Interface substitutions in a minibinder against a CBS domain-containing protein

The target is a CBS domain-containing protein from Lachnospiraceae.

Target sequence: MNILFFITPKSETAYLYDDCSLRQAIEKIEYHKYTAVPVLNKKGCYVGTLTEGDLLRIIKERYLLNYHEAEDIPLWQVPKRWNYESVNINSNIEDLIEMSMRQNFVPVVDDEGIFIGIIRRRDIIQYCYQKSGIKEEEEARRSARKQNAEQMILQ

Starting binder sequence: MSDLERQIAFFRDLGRKYGLSEEDIETGAEMLRKLYYGDPRAIEMLRAVISSAPGSPELLKFKLIFLLTWAVFDGDEDKEDLLSLFQ

Predicted starting complex, target first:
Amino acid sequence: MNILFFITPKSETAYLYDDCSLRQAIEKIEYHKYTAVPVLNKKGCYVGTLTEGDLLRIIKERYLLNYHEAEDIPLWQVPKRWNYESVNINSNIEDLIEMSMRQNFVPVVDDEGIFIGIIRRRDIIQYCYQKSGIKEEEEARRSARKQNAEQMILQ
Amino acid sequence: MSDLERQIAFFRDLGRKYGLSEEDIETGAEMLRKLYYGDPRAIEMLRAVISSAPGSPELLKFKLIFLLTWAVFDGDEDKEDLLSLFQ
Repeated sequence: MNILFFITPKSETAYLYDDCSLRQAIEKIEYHKYTAVPVLNKKGCYVGTLTEGDLLRIIKERYLLNYHEAEDIPLWQVPKRWNYESVNINSNIEDLIEMSMRQNFVPVVDDEGIFIGIIRRRDIIQYCYQKSGIKEEEEARRSARKQNAEQMILQ
Repeated sequence: MSDLERQIAFFRDLGRKYGLSEEDIETGAEMLRKLYYGDPRAIEMLRAVISSAPGSPELLKFKLIFLLTWAVFDGDEDKEDLLSLFQ
């Protein structure tokens, strides 16, 4: 099924621009309790995802001990270990299951790389549940138990 | 009980509840164990299983139960909120 039916659009998604400072990124991630956030360039193209683990690594590698140093570092200078894979808007949600093991969301881009929004891991789980037949199986079992109980009462 | 043991028990319980074969349950448990220890072959096993022919309800059931187990124990999302998708 096409991912457009499951997308959380850019307007409802937290993101950062790559010219924002490391301090601004830390503050936004901490305040909102995000584990990961998409990063865009000025044209709106997806350029990576910044995670809490990335921040910890940056602090260790650069020995950043205070926010004053973080004010001078834009995100585009941060070494690239932003390994979230993006998908095109024409993708099918079934093809994202393995990717969602590695990423808690999947960035969605158009043919020009413009960020459209995200598919959350929970959206993929919900799709799998709806298509797995589990709901129908549970309903069938419940109905069979009710019929058997009603038949025993009428005996 | 360790985090890995809890994760595998959660997977087994859901697998039995929703009718996975014992073979598939043990395959999934083995995949979870290998992923926990960072075994490179576990990543290849995961790709082979998850990327295999789509569309079968039985395969989607396995993928769902595995992915749900992973999501609950990864800690990025609220466990009760994820479980609410199922009833």

All structures and binding outcomes described here are computed predictions, and none has been measured.

1. The first round pairs the binder substitutions L46Q and K61Y, and the variant scores far below the starting design, which remains the running best. L46 in helix 3 lies against target M101, while K61 in helix 4 touches target I134 and forms a salt bridge with target E137. The variant has no reliable placement on the target, so its contacts are unknown. A polar amide beside methionine, the loss of a positive charge, or both could be responsible.

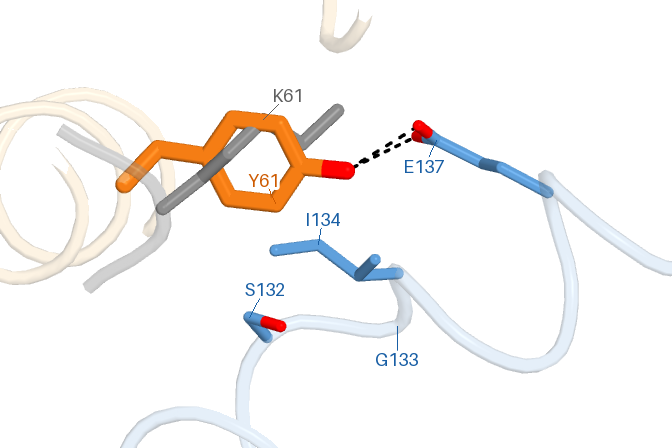
Binder substitution K61Y, with the old side chain in gray, the new one in orange and target S132, I134 and E137 in blue. Each close-up shows one of several predicted models, with close polar atoms joined by dashes; the text follows the consensus of the predictions, so the two can differ.

2. With Y18M and L67H, the binder is predicted to bind much more weakly than the running best. Y18 in helix 1 rests on target I134 and E138, and L67 in helix 4 meets target I125. The new arrangement is uncertain; a polar histidine may suit isoleucine poorly, but its effect cannot be separated from the loss of the tyrosine ring.

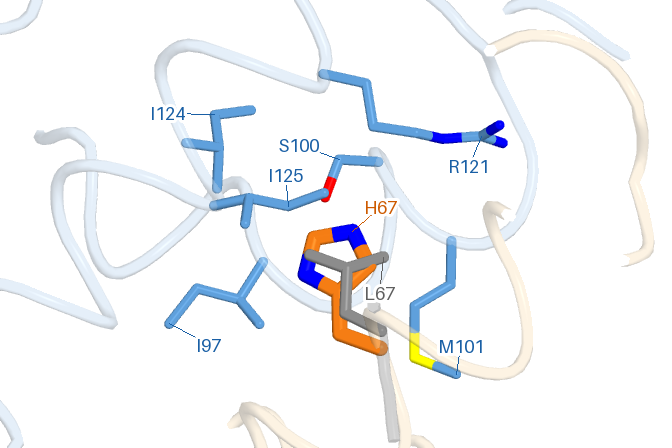
L67H with target I97, M101, I124 and I125.

3. K61H alone scores far below the running best, and the complex can no longer be modelled with confidence. Histidine is shorter than lysine and mostly uncharged, so it probably cannot both lie along target I134 and pair with target E137.

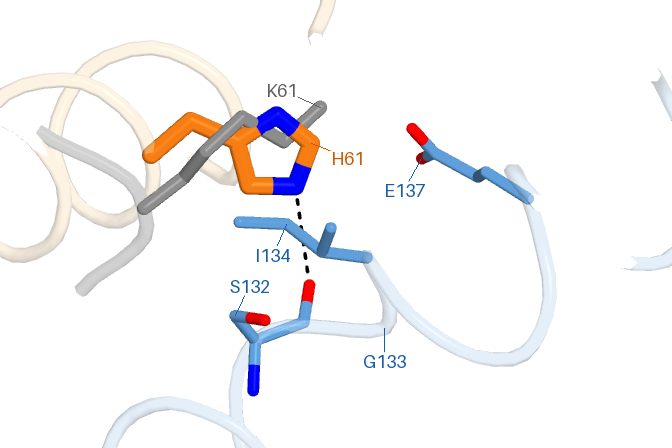
K61H beside target S132, I134 and E137.

4. A71K together with F86V scores below the running best. A71 in helix 4 only grazes target R121 and I125, whereas F86 in helix 5 sits against target I125 and Y129. No dependable geometry emerges for the variant, but lysine could bring positive charge close to the arginine, and valine would cover less surface than phenylalanine.

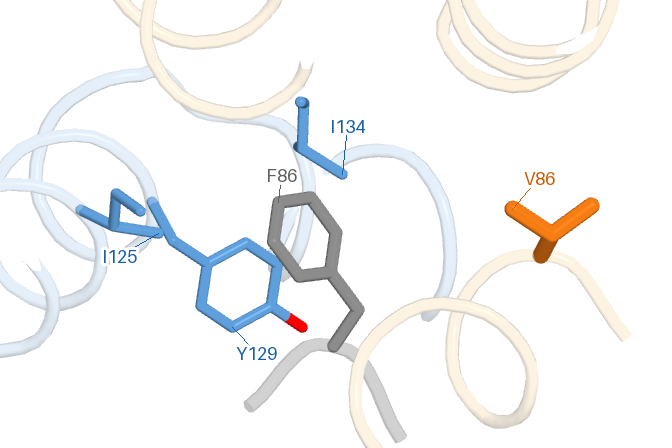
F86V, overlaid on the earlier design's pose, with target I125, Y129 and I134.

5. Predicted binding is far weaker with K61F and L82I, and the binder's position is unresolved. L82 in helix 5 has only marginal contact with target R122 and I125. Phenylalanine cannot replace the salt bridge from K61 to target E137, an explanation consistent with round 3, although L82I may also contribute.

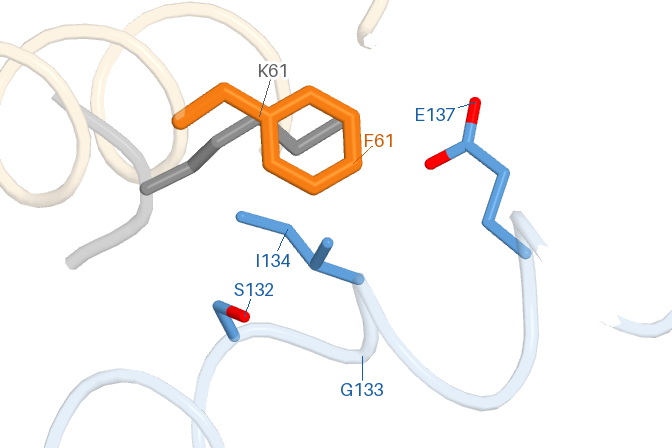
K61F near target S132, I134 and E137.

6. This round combines R47T and L67K and scores far below the running best. R47 in helix 3 lies against target E98 and pairs with its charge, despite the like charge of target R102 nearby. The new contacts cannot be assigned. Threonine has no charge to offer, and lysine puts one where leucine met target I125, so either could be costly.

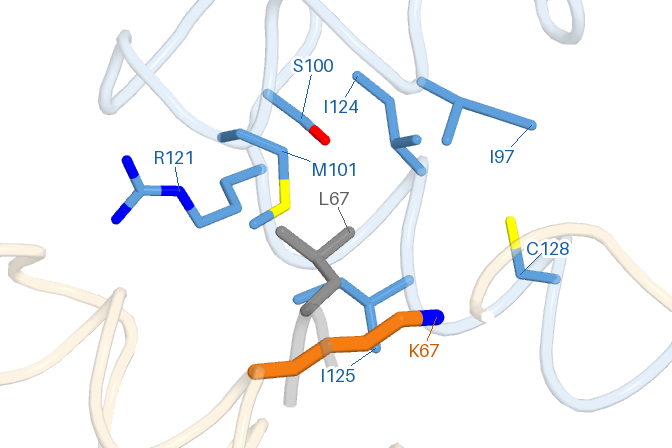
L67K among target I97, M101, R121, I124 and I125.

7. Two substitutions in helix 5, L82G and L85M, give much weaker predicted binding. L85 contacts target I125, which L82 only brushes, and the variant finds no well-defined position. Glycine may loosen the helix, or the more flexible methionine may fit less snugly than leucine.

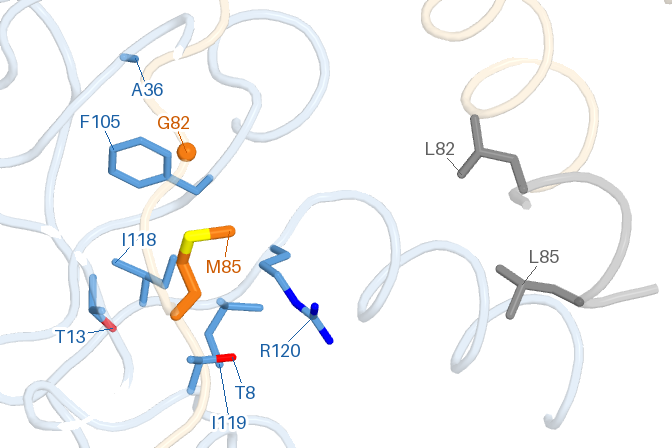
L85M and L82G, overlaid on the earlier design's pose, with target residues including F105, I118, I119 and R120.

8. The variant carrying A71S and F86H scores far below the running best. Its interface is too uncertain to read, but both substitutions add polarity near target I125. Histidine keeps a ring at position 86, yet may be a poor substitute for phenylalanine against target I125 and Y129.

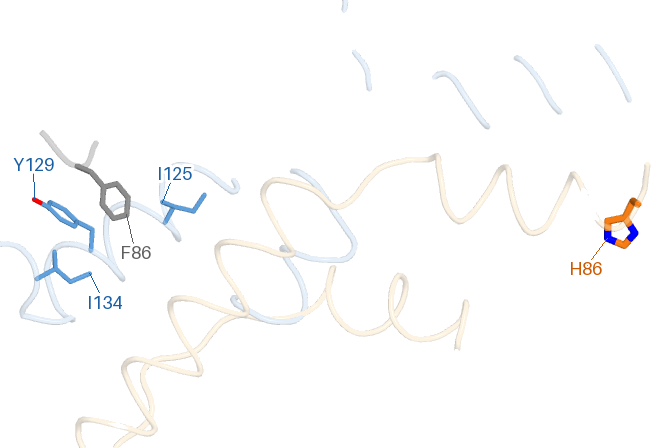
F86H, superimposed on the earlier pose, with target I125, Y129 and I134.

9. When L60F and F66N are made together in helix 4, the binder is expected to bind far more weakly. L60 touches target K131 and F66 lies on target M101; neither replacement can be placed reliably. Exchanging a large nonpolar ring for a small amide beside methionine is a plausible cause, though the round isolates neither substitution.

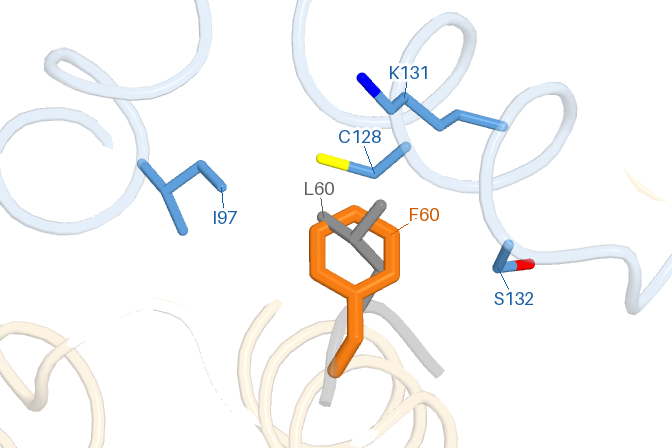
L60F with target I97, C128, K131 and S132.

10. On its own, L64E scores far below the running best. L64 projects from helix 4 into a patch formed by target I125, C128 and Y129. The variant yields no trustworthy complex, probably because burying a carboxylate among these largely nonpolar side chains strips it of water without supplying an opposite charge.

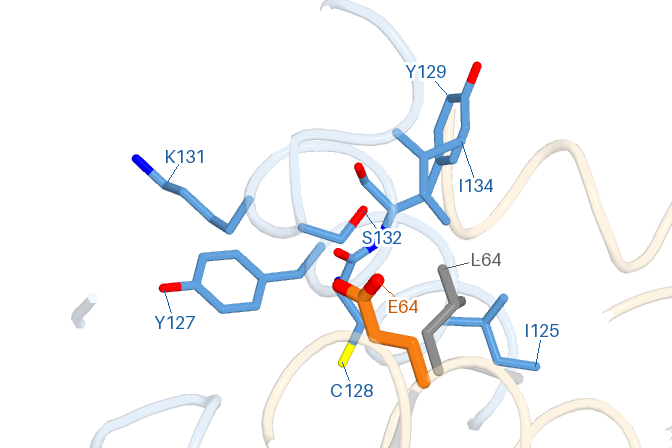
L64E, laid onto the earlier pose, with target I125, C128 and Y129.

11. L60Y is predicted to bind far more tightly and becomes the running best. Where leucine met only target K131, tyrosine contacts target E94, C128, K131 and S132 and hydrogen-bonds to that glutamate. The ring and hydroxyl appear to let one side chain span two target helices. Binder K61 also gains contact with target S132, while the salt bridge between binder D81 and target R122 is lost.

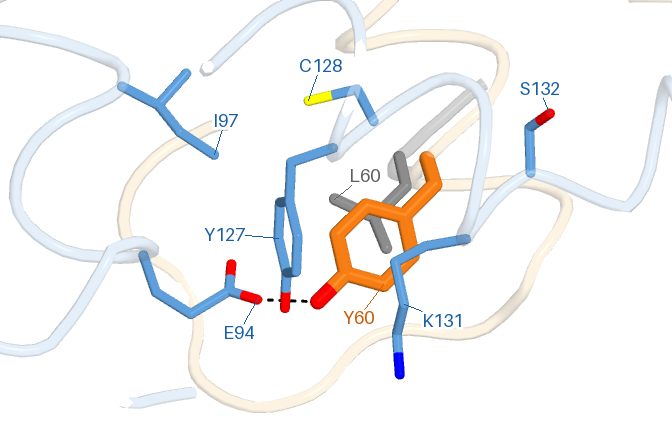
L60Y among target E94, Y127, C128, K131 and S132.

12. Added to the L60Y design, R47V and L82K score far below it. The resulting binding mode is unclear. Valine cannot keep the salt bridge from R47 to target E98, and a lysine at position 82 could be repelled by target R122, which the leucine lightly touched.

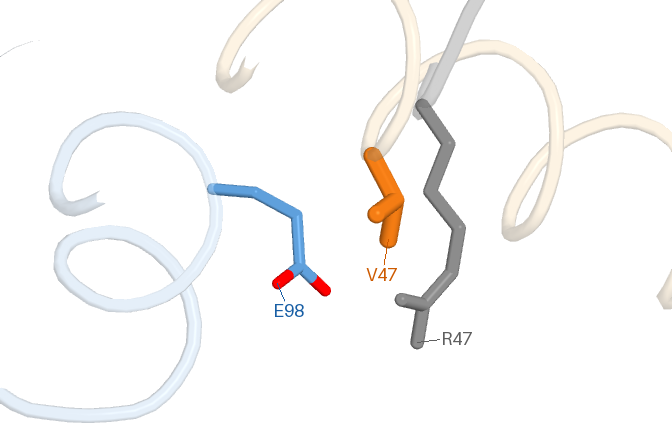
R47V, overlaid on the earlier pose, with target E98.

13. L67D with D81N is predicted to bind much more weakly than the running best. In that design L67 lies against target I124 and I125, and D81 in helix 5 scarcely reaches target R122. Although the variant has no credible placement, a poor match between aspartate and the two isoleucines would agree with the histidine and lysine rounds, each of which likewise carries a second substitution.

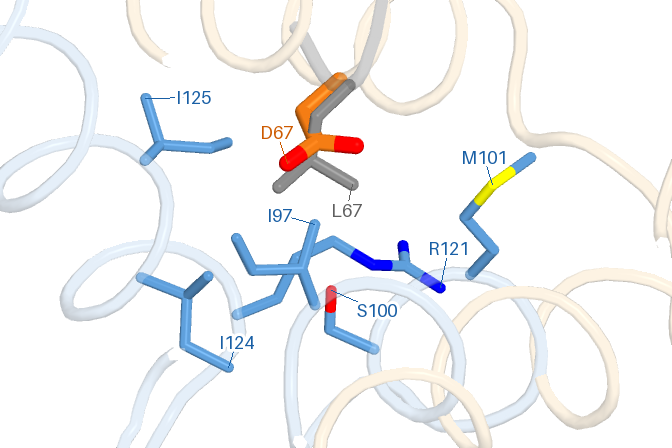
L67D, superimposed on the earlier pose, with target M101, R121, I124 and I125.

14. D81H scores about level with the running best and is not kept. Histidine makes no persistent contact with the target. Binder D78 gains a salt bridge to target R122 and binder L82 settles against the same arginine, while binder L85 leaves it and binder F86 leaves target I125. These shifts may offset one another, and the aspartate at position 81 seems dispensable.

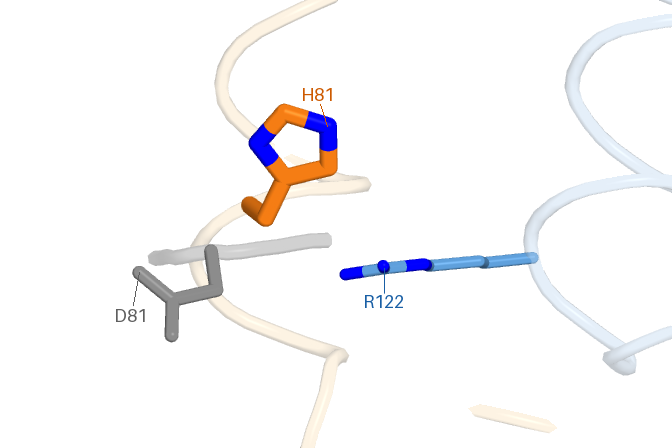
D81H with target R122.

15. The pair D74P and F86G scores far below the running best, with no clear docking arrangement. Proline removes the charge that links D74 to target R121 and may distort helix 4. Glycine removes the ring that covers target I125 and Y129. The share due to each is unknown.

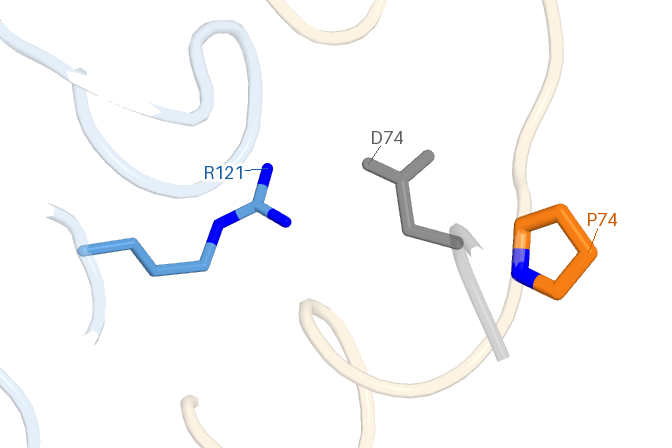
D74P, laid onto the earlier pose, with target R121.

16. R47H and L67I leave predicted binding essentially unchanged, and neither is carried forward. Histidine replaces the salt bridge to target E98 with a hydrogen bond. Isoleucine keeps contact with target I125 and meets target M101 in place of I124. The pair is probably tolerated because one position retains a polar link and the other stays hydrophobic.

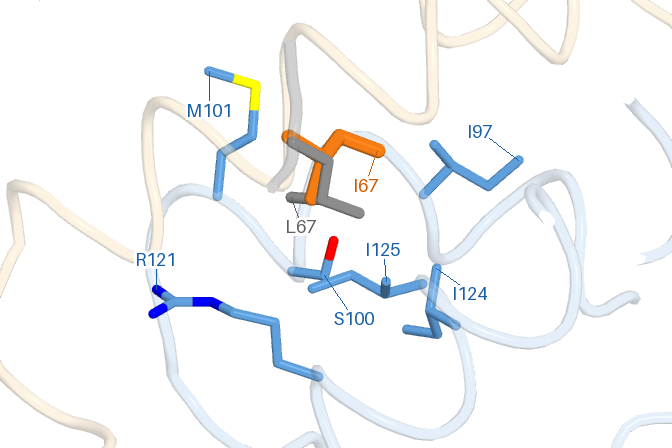
L67I among target I97, M101, I124 and I125.

17. L35R and W70I together score above the running best, and both are carried forward alongside L60Y. In helix 2, L35 hardly reaches target M101, whereas arginine lies against it and hydrogen-bonds to its backbone. In helix 4, isoleucine gives up the tryptophan's hydrogen bond to that backbone but still contacts target M101 and adds target R121. Arginine thus seems to take over the polar role, despite sitting near the like charge of target R121. Binder I43 and L46 also gain contact with target E98, and binder K63 with target C128. Neither substitution can be credited alone.

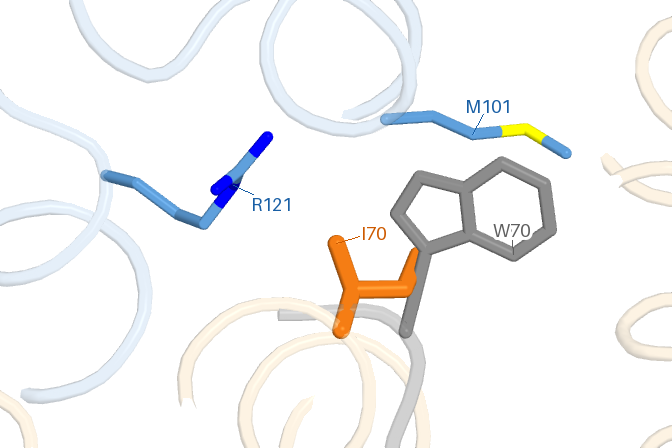
W70I beside target M101 and R121.

18. K63L scores about the same as the running best and is not adopted. Leucine preserves this helix 4 position's contacts with target I97 and C128 but loses its salt bridge to target E94. Binder Y60 also loses its hydrogen bond and packing with that glutamate, and binder I43 leaves target E98. The contacts do not explain why these losses cost so little, but the result suggests that the links to target E94 are not essential here.

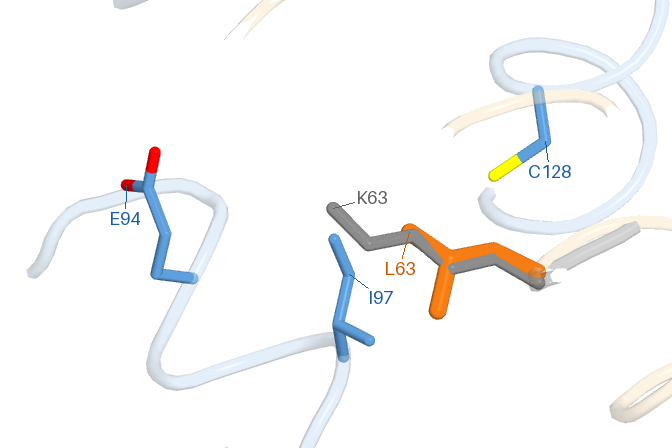
K63L with target E94, I97 and C128.

The best design overall is that of round 17, which carries L35R, L60Y and W70I. Its interface is modelled with confidence, and it is predicted to bind far more tightly than the starting design.

Final binder sequence: MSDLERQIAFFRDLGRKYGLSEEDIETGAEMLRKRYYGDPRAIEMLRAVISSAPGSPELYKFKLIFLLTIAVFDGDEDKEDLLSLFQ

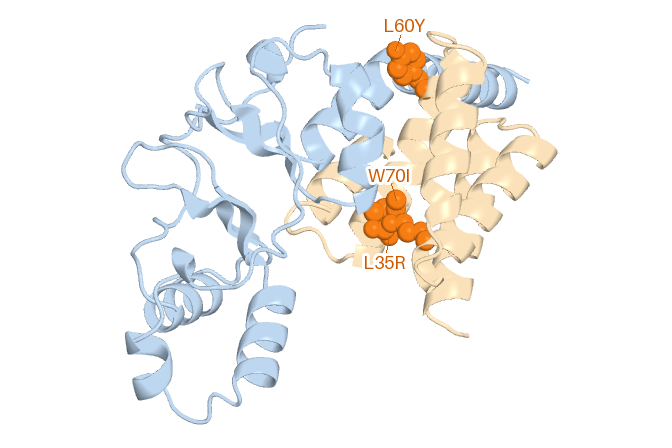
The final complex, with the target in pale blue, the binder in pale orange and the side chains that differ from the start as orange spheres.

The predictions favor a binder whose helix 4 lays nonpolar side chains over target M101, I125, C128 and Y129: leucine at 64, phenylalanine at 66, and leucine or possibly isoleucine at 67, supported by binder L46 and F86 from neighboring helices. The clearest gain comes from tyrosine at 60, probably through its broad contact around target C128, K131 and S132. Arginine at 35 with isoleucine at 70 is favored as a pair around target M101.

Around this core, the favored design matches the target's charges, with binder K61 facing target E137, binder R47 facing target E98, and binder D74 and D76 facing target R121. Positions 63 and 81 tolerate the substitutions tested. The firmest things to avoid are an acidic residue at 64 and the loss of lysine at 61, each supported by a single substitution. Paired substitutions argue less directly against polar or charged residues at 46, 66 and 67, small or polar residues at 86, threonine or valine at 47, and glycine or proline in the contacting helices.